# Side-chain replacements in a nanobody against a histidine kinase

The nanobody covered a patch of β-strands and adjoining loops on a histidine kinase from an Oscillospiraceae bacterium. This surface offered several acidic side chains, the exposed backbone of glycine-rich loops, and a phenylalanine and an isoleucine as hydrophobic footholds. Nothing here was measured: all structures and outcomes were computed.

Target sequence, possibly a single domain: MQELSLNILDVANNSVKAGAKFVNISLNYDDKNYLKLTVSDDGSGMTKEVLSKLKDPFYTSRTTRKVGLGIPFLTLLAEQTGGYVEIESEVGIGTKIIASFDTNSIDMLPIGNLGSTASTLISGSPDVDFVFHVSRGELEFTLDSAEIKILLDGVPVSTPQVALFIEEYANDNFLQIIESK

Starting nanobody: QVQLVESGGGPVEAGGSLRLSCAASGRDLRGYVIAWFRQAPGKEREFLSVLGWSGRPGSIADSVKGRFTMSRDPAKITVYLQMNGLKPEDTAVYYCAALEQWPTLSSTDPDKYDDWGQGTQVTVSS

A model of the two together, with the target as the first chain:
Amino acid sequence: MQELSLNILDVANNSVKAGAKFVNISLNYDDKNYLKLTVSDDGSGMTKEVLSKLKDPFYTSRTTRKVGLGIPFLTLLAEQTGGYVEIESEVGIGTKIIASFDTNSIDMLPIGNLGSTASTLISGSPDVDFVFHVSRGELEFTLDSAEIKILLDGVPVSTPQVALFIEEYANDNFLQIIESK
Amino acid sequence: QVQLVESGGGPVEAGGSLRLSCAASGRDLRGYVIAWFRQAPGKEREFLSVLGWSGRPGSIADSVKGRFTMSRDPAKITVYLQMNGLKPEDTAVYYCAALEQWPTLSSTDPDKYDDWGQGTQVTVSS
């Protein structure tokens, strides 16, 4: 993974594979330049047995074949900066992943093309509602795919021209917040 | 903020059935967890059952397992509690409640729920 946005894509795709109809992706930068990434969904959830294996570093490589590589890599990326990952899950209800990153760390990866991640998710899973929220202090921006679908008035979000618009629109607004200090 | 209104309570004979409704309204209901609780006179609120936004059932209390079922009409923002095999000890005020920012390990804890309905009385006679 060369940028965090690709790892966010992998993690959010786990929510889709879990049958989620709603996925929330939130990036909050605090006053010490820590990034709190939250990915939450209403998918099938995980049993306490599966969840405990994901929290055990020894078992993480053995369980990644079933849940993909997104969570192990997210954990590595967060811990490289001195941050952490927490996971909460309940069968039938959903999953919430919280990752903390010290963005001042020399080991912090660039965020990368977050708008491309948003566009790829929205276009690739048109029956899922995605909400992206980016904030720093009083600055915030929300991209809600359900609102985009309403504006499109029946034009599929998978249409290539729509995907390009979503990427550009998202990046124009995300960067104003991510690059603010 | 979610507004919740329960209905469908009333008297019922032991062994009978009743279906409670919880009408939910709000700006954005996605990501909310909706649960049923009950409170008998002089008792603490008791968790019964919880339903995720997608309509998947979550936890259910052992005292009602097999007798009570939650469901939701996806075309309407109404959550149901179907109660079968009712007993006098089921007599209580029944509440629906909503919790934002799920999932949490506390879905059965009434103190974690942000929004509550007014309650509907269920009275089961011998």

Numbering is sequential along each chain and follows no antibody scheme. At the start, Arg30 in the binder's CDR1 formed salt bridges with target Asp129 and Asp144, Arg56 in CDR2 reached into the loops, and CDR3 lay along target Glu90 to Lys96. Each mutant was made from, and compared with, the best design so far, called the working design.

## Trp102→Arg + Pro103→Ser + Thr104→Ser

This CDR3 mutant was a better predicted binder and became the working design. Trp102 had rested on target Ile93, and Pro103 on Gly94, Thr95 and Lys96. Their successors both hydrogen-bonded through their backbones to target Lys96, while binder Leu105 gained packing against Thr95. Position 104 stayed peripheral. Removing proline may have freed the loop to pair with the target strand, though no replacement was tested alone.

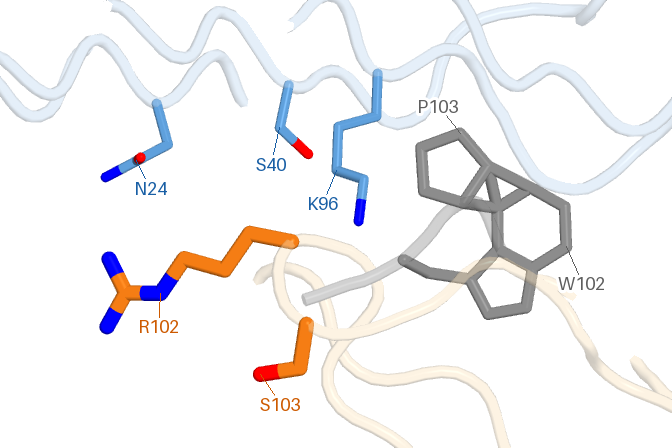
Trp102→Arg and Pro103→Ser, with old side chains in gray, new ones in orange, and target Asn24, Ser40 and Lys96 in blue. Only one of the repeated predictions is pictured each time, with dashes for its possible hydrogen bonds; a bond that most other predictions lack is treated as absent in the text.

## Arg30→Leu + Gly52→Arg + Pro57→Leu

Computed binding went down sharply, and the mutant could not be placed reliably on the target. Leucine could not supply the salt bridges of Arg30, and arginine may have been too large at CDR2 position 52, where glycine had skimmed target Gly92 and Ile93.

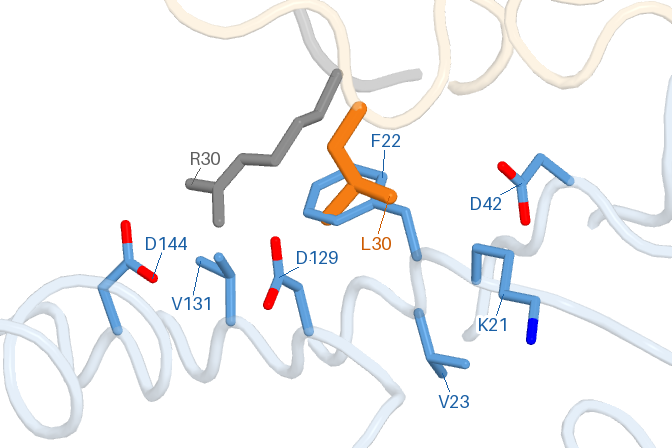
Arg30→Leu near target Phe22, Asp129 and Asp144.

## Val50→Leu + Gly58→Ser

The CDR2 pair came out behind in the prediction. Leu50 still leaned on target Ile93, and Ser58 now pressed against Gly92 and Ile93. Despite further new contacts, binder Val33 lost its packing on Ile93 and binder Gln101 its hydrogen bond to the Asp41 backbone. The added bulk perhaps shifted how the nanobody sat.

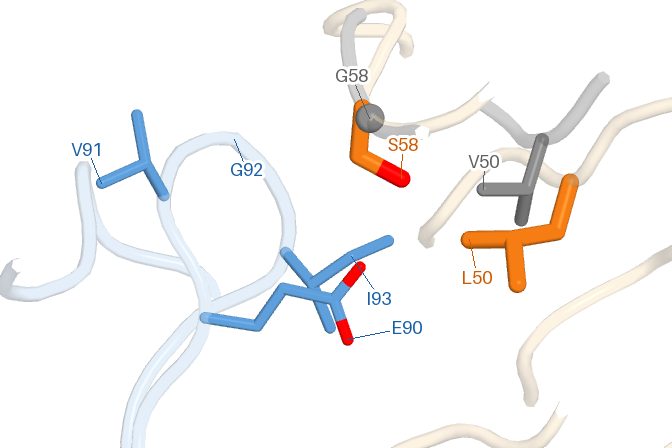
Val50→Leu and Gly58→Ser beside target Glu90 to Ile93.

## Arg56→Ala + Ser59→Thr

These replacements were predicted to diminish binding. Arg56 had hydrogen-bonded to the backbone of target Gly19 and Asp42 and lain across Gly43, Ser44 and Gly92, whereas alanine only grazed Gly92. A hydrogen bond from Thr59 to target Glu90 apparently did not compensate.

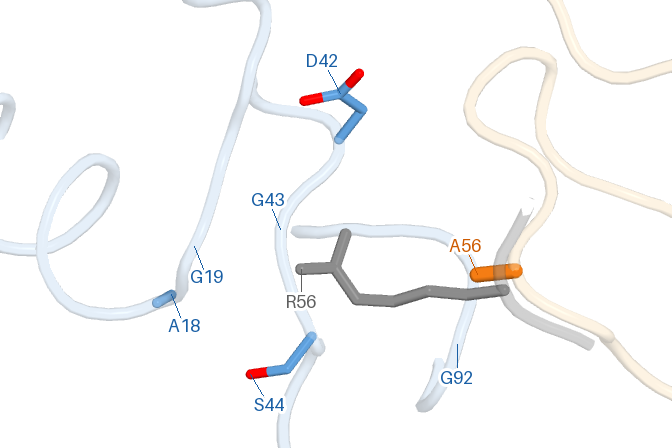
Arg56→Ala among target Gly19, Asp42, Gly43, Ser44 and Gly92.

## Leu105→Val

With this single CDR3 replacement, computed binding went up, and it was carried forward. Valine kept leucine's contacts with target Glu88 and Ser89 but traded Thr95 and Lys96 for Ile93. Binder Arg102 gained packing on target Asn24, and binder Ser107 gained a backbone hydrogen bond to Glu90 and contact with Ile93. The shorter, β-branched side chain probably let the loop settle more snugly.

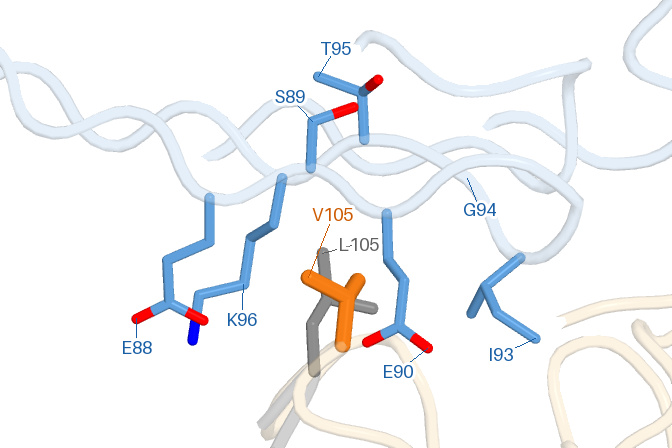
Leu105→Val against target Glu88, Ser89, Ile93, Thr95 and Lys96.

## Gly52→Asp + Ser59→Gly + Val105→Ala

The result was a far poorer predicted binder, with no dependable model of the complex. Glycine lacked the hydroxyl with which Ser59 had bonded to target Glu90, and alanine offered less packing surface than valine. Asp52 also added negative charge facing an acidic patch, which may have compounded those losses.

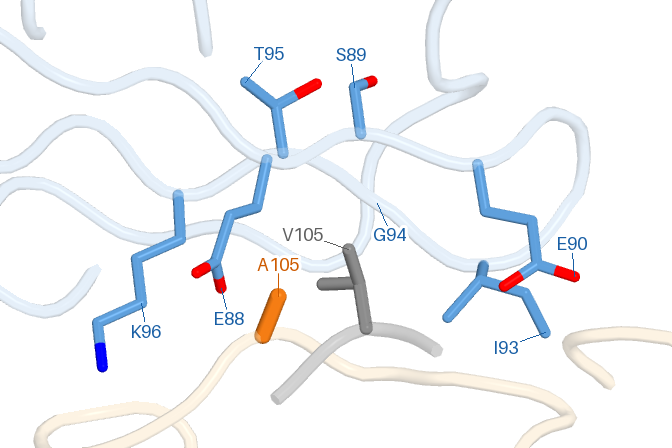
Val105→Ala near target Glu88, Ser89 and Ile93.

## Ser107→Lys + Thr108→Ile

This CDR3 pair was predicted to be very harmful, leaving the binding arrangement uncertain. Ser107 had hydrogen-bonded to target Glu90 through both backbone and side chain, while Thr108 hardly reached it. Although lysine complements glutamate in charge, it may have been too long for so close a fit.

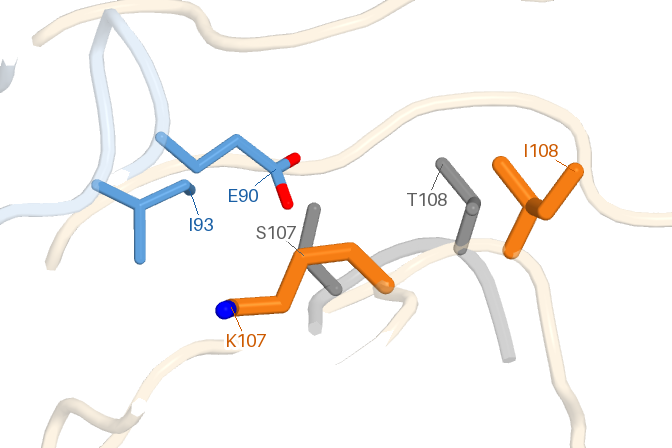
Ser107→Lys and Thr108→Ile beside target Glu90 and Ile93.

## Ser54→Gly + Arg102→Met + Ser104→Ile

The mutant came out far behind in the prediction. Met102 kept the backbone bond to target Lys96 but lay on Ile93 and Gly94 instead of Asn24. Positions 54 and 104 remained marginal. Binder Gln101, Ser103 and Val105 lost contacts with target Asp42, Lys96 and Ser89, respectively, suggesting that CDR3 had slipped.

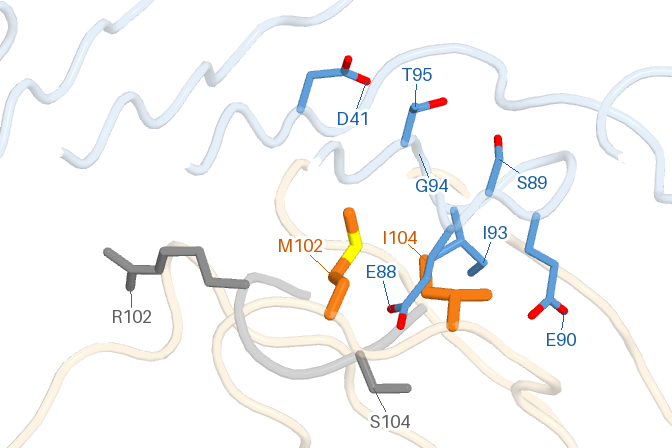
Arg102→Met and Ser104→Ile with target Glu88, Ser89, Ile93 and Gly94.

## Gly52→Leu

On its own, this replacement was predicted to diminish binding greatly, and no trustworthy complex emerged. Gly52 had only brushed target Gly92 and Ile93, so its value probably lay in its small size or backbone freedom. That would also fit the earlier mutants carrying arginine or aspartate here.

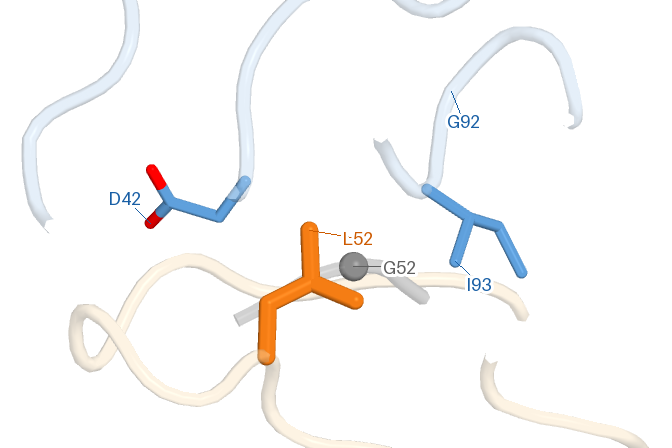
Gly52→Leu near target Asp42, Gly92 and Ile93.

## Arg56→His + Ser107→Ile

Computed binding fell steeply. His56 still covered the target loops and bonded to the Gly19 backbone, but lost arginine's bonds to Ala18 and Asp42. Ile107 touched target Glu90 and Ile93 without serine's hydrogen bonds. Packing seemed a poor substitute for these polar contacts, even with new bonds from binder Ser54 to Asp42.

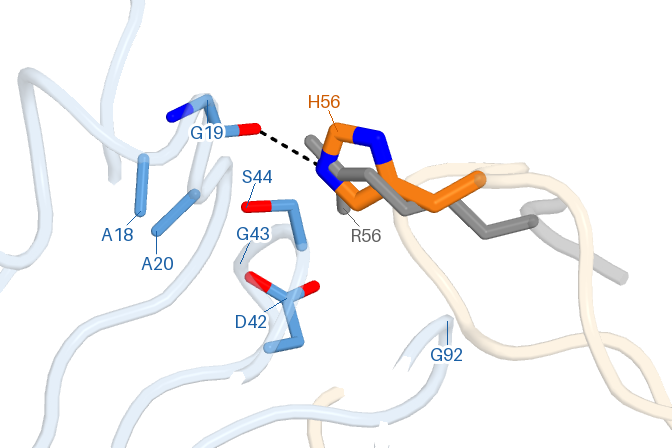
Arg56→His among target Ala18, Gly19, Asp42 and Gly43.

## Arg102→His + Ser104→Ala + Ser107→Thr

These CDR3 replacements gave a much poorer predicted binder whose position on the target was unresolved. Histidine may have missed target Asn24, or threonine's extra methyl may have crowded Glu90, but no contacts were available to settle the cause.

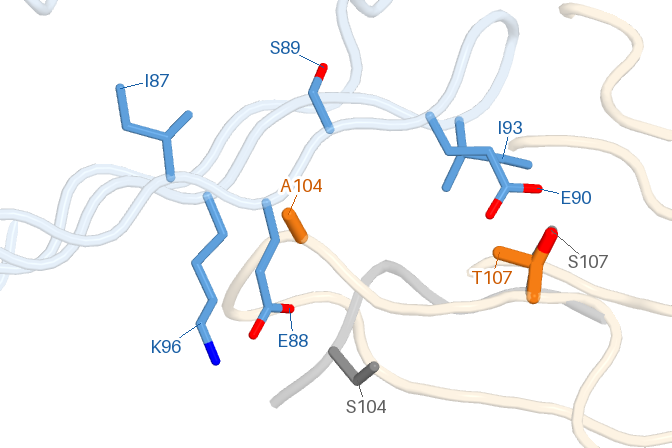
Ser104→Ala and Ser107→Thr near target Glu88, Glu90, Ile93 and Lys96.

## Gly31→Asp + Ser59→Met + Ser104→Arg

The prediction put this mutant far behind, without a credible docked structure. Methionine gave up the hydroxyl that had bonded to target Glu90. The other replacements put larger, charged groups where the binder had only skirted target Phe22, Glu88 and Lys96. Their separate effects remained unknown.

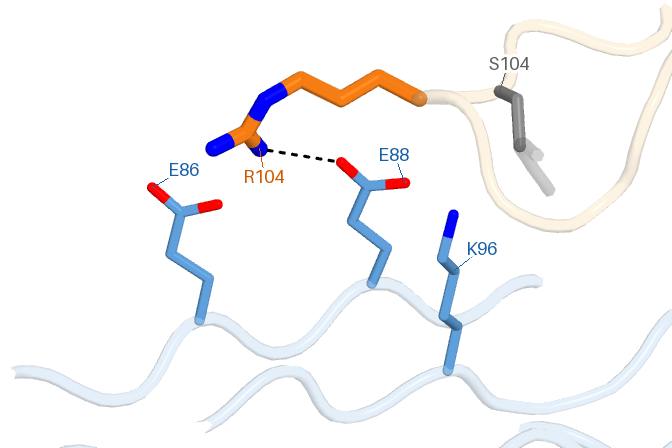
Ser104→Arg near target Glu86, Glu88 and Lys96.

## Arg30→Tyr

This lone CDR1 replacement was predicted to be very harmful. Tyrosine preserved the packing on target Phe22 but lost the salt bridges to Asp129 and Asp144, and new contacts from binder Trp53 and Ser54 did not make up the difference. Positive charge therefore seemed to be what this site needed.

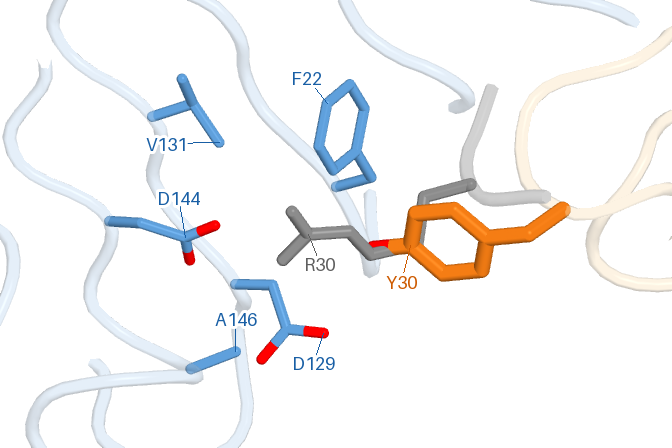
Arg30→Tyr facing target Phe22, Asp129 and Asp144.

## Gly31→Ile

Computed binding went down. Isoleucine in CDR1 packed against target Phe22, which glycine had scarcely reached, but binder Gln101 lost its packing on target Asp42. Filling one gap may have disturbed the neighbouring loop.

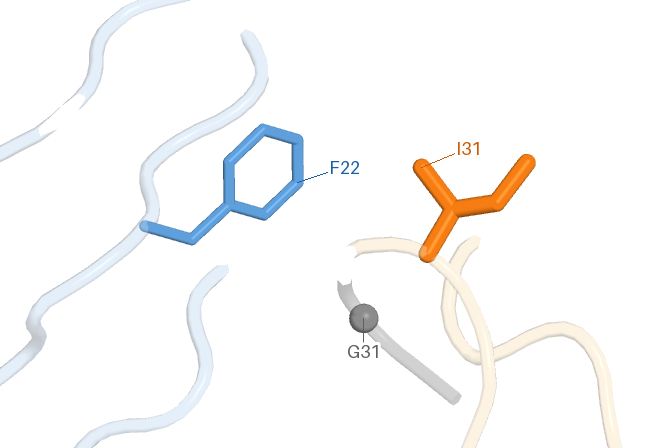
Gly31→Ile beside target Phe22.

## Val50→Arg + Arg102→Gln

This mutant was a poorer predicted binder. Arg50 added a salt bridge to target Glu90, Gln102 hydrogen-bonded to target Asn24 and Ser40, and further bonds formed to Glu88 and Glu90. However, binder Ser107 lost its hold on Glu90 and Ile93. Arg50 may have displaced it, exchanging well-fitted contacts for less useful ones.

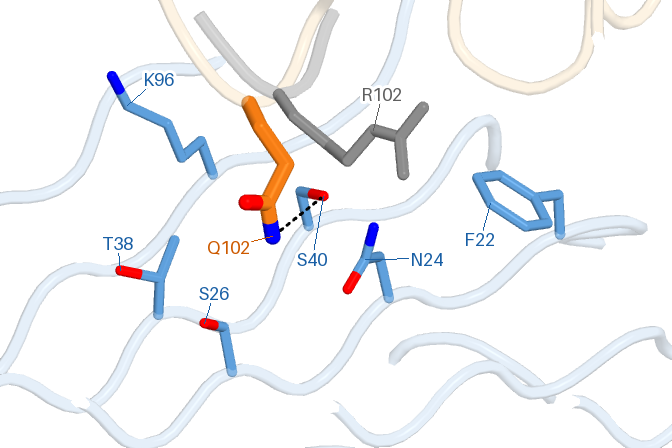
Arg102→Gln with target Asn24, Thr38, Ser40 and Lys96.

## Arg30→Asn + Arg56→Thr + Arg102→Glu

Together these were predicted to diminish binding severely, and the model found no convincing placement. Each CDR lost an interface arginine, and CDR3 gained a carboxylate. Both the missing side-chain contacts and repulsion from the acidic surface were plausible causes.

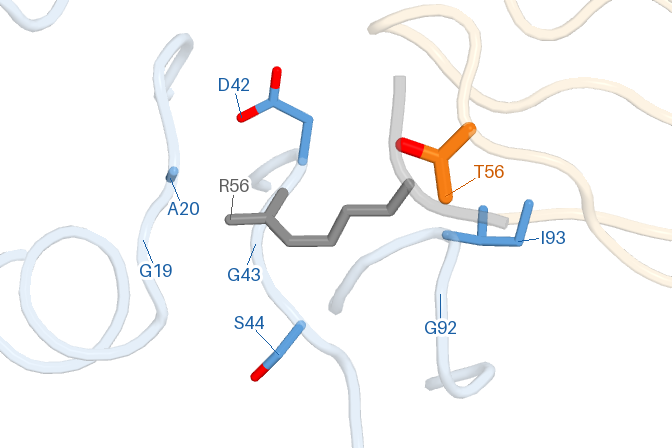
Arg56→Thr near target Gly19, Asp42, Ser44 and Gly92.

## Glu100→Asp + Gln101→Leu

The CDR3 pair came out ahead in the prediction and was kept. Leu101 still packed on target Asp42, and a bond from its backbone to Ser40 replaced glutamine's bond to the Asp41 backbone. Binder Val105 gained packing on target Gly94 and Thr95, although Arg102 lost its backbone bond to target Lys96. Position 100 made no lasting contact before or after, so any contribution from it was probably indirect.

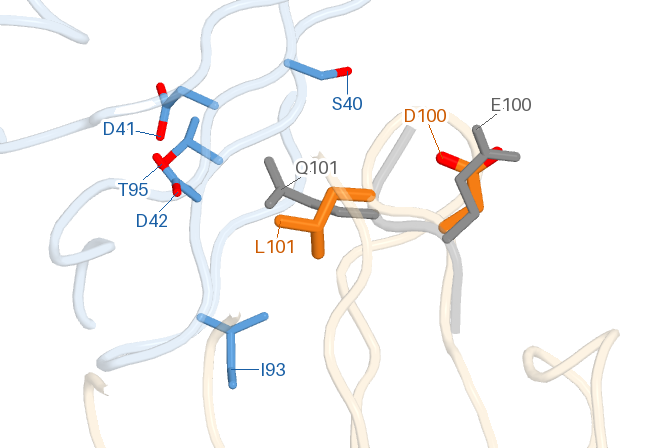
Glu100→Asp and Gln101→Leu near target Ser40, Asp41 and Asp42.

## The final design and what the target favored

The best design combined Glu100→Asp + Gln101→Leu + Trp102→Arg + Pro103→Ser + Thr104→Ser + Leu105→Val, all in CDR3. It was a far better predicted binder than the starting nanobody, with a confidently modelled interface.

Final sequence: QVQLVESGGGPVEAGGSLRLSCAASGRDLRGYVIAWFRQAPGKEREFLSVLGWSGRPGSIADSVKGRFTMSRDPAKITVYLQMNGLKPEDTAVYYCAALDLRSSVSSTDPDKYDDWGQGTQVTVSS

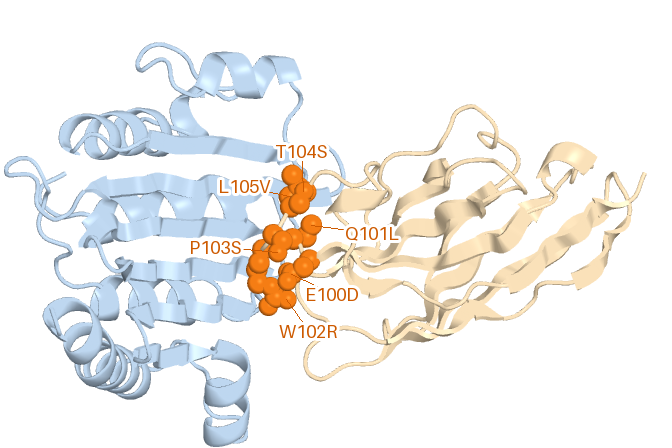
The whole final complex, with the target in pale blue, the binder in pale orange and side chains that differ from the start as orange spheres.

The predictions favored arginine at binder position 30, pairing with target Asp129 and Asp144, and at 56, bonding to the backbone of the target loops. In CDR3 they favored a close fit to the strands: Leu101 and Ser103 making backbone bonds to target Ser40 and Lys96, Arg102 resting on Asn24, a compact valine at 105, and a small hydroxyl-bearing serine at 107 holding Glu90. Of these, only positions 30 and 105 were tested singly.

The predictions went against replacing the glycines at binder positions 31 and 52, and against mutants that enlarged Val50, removed the anchoring arginines or disturbed Ser107. Extra contacts were generally a poor trade when they cost the existing salt bridges or the hydrogen bonds of Arg56 and Ser107.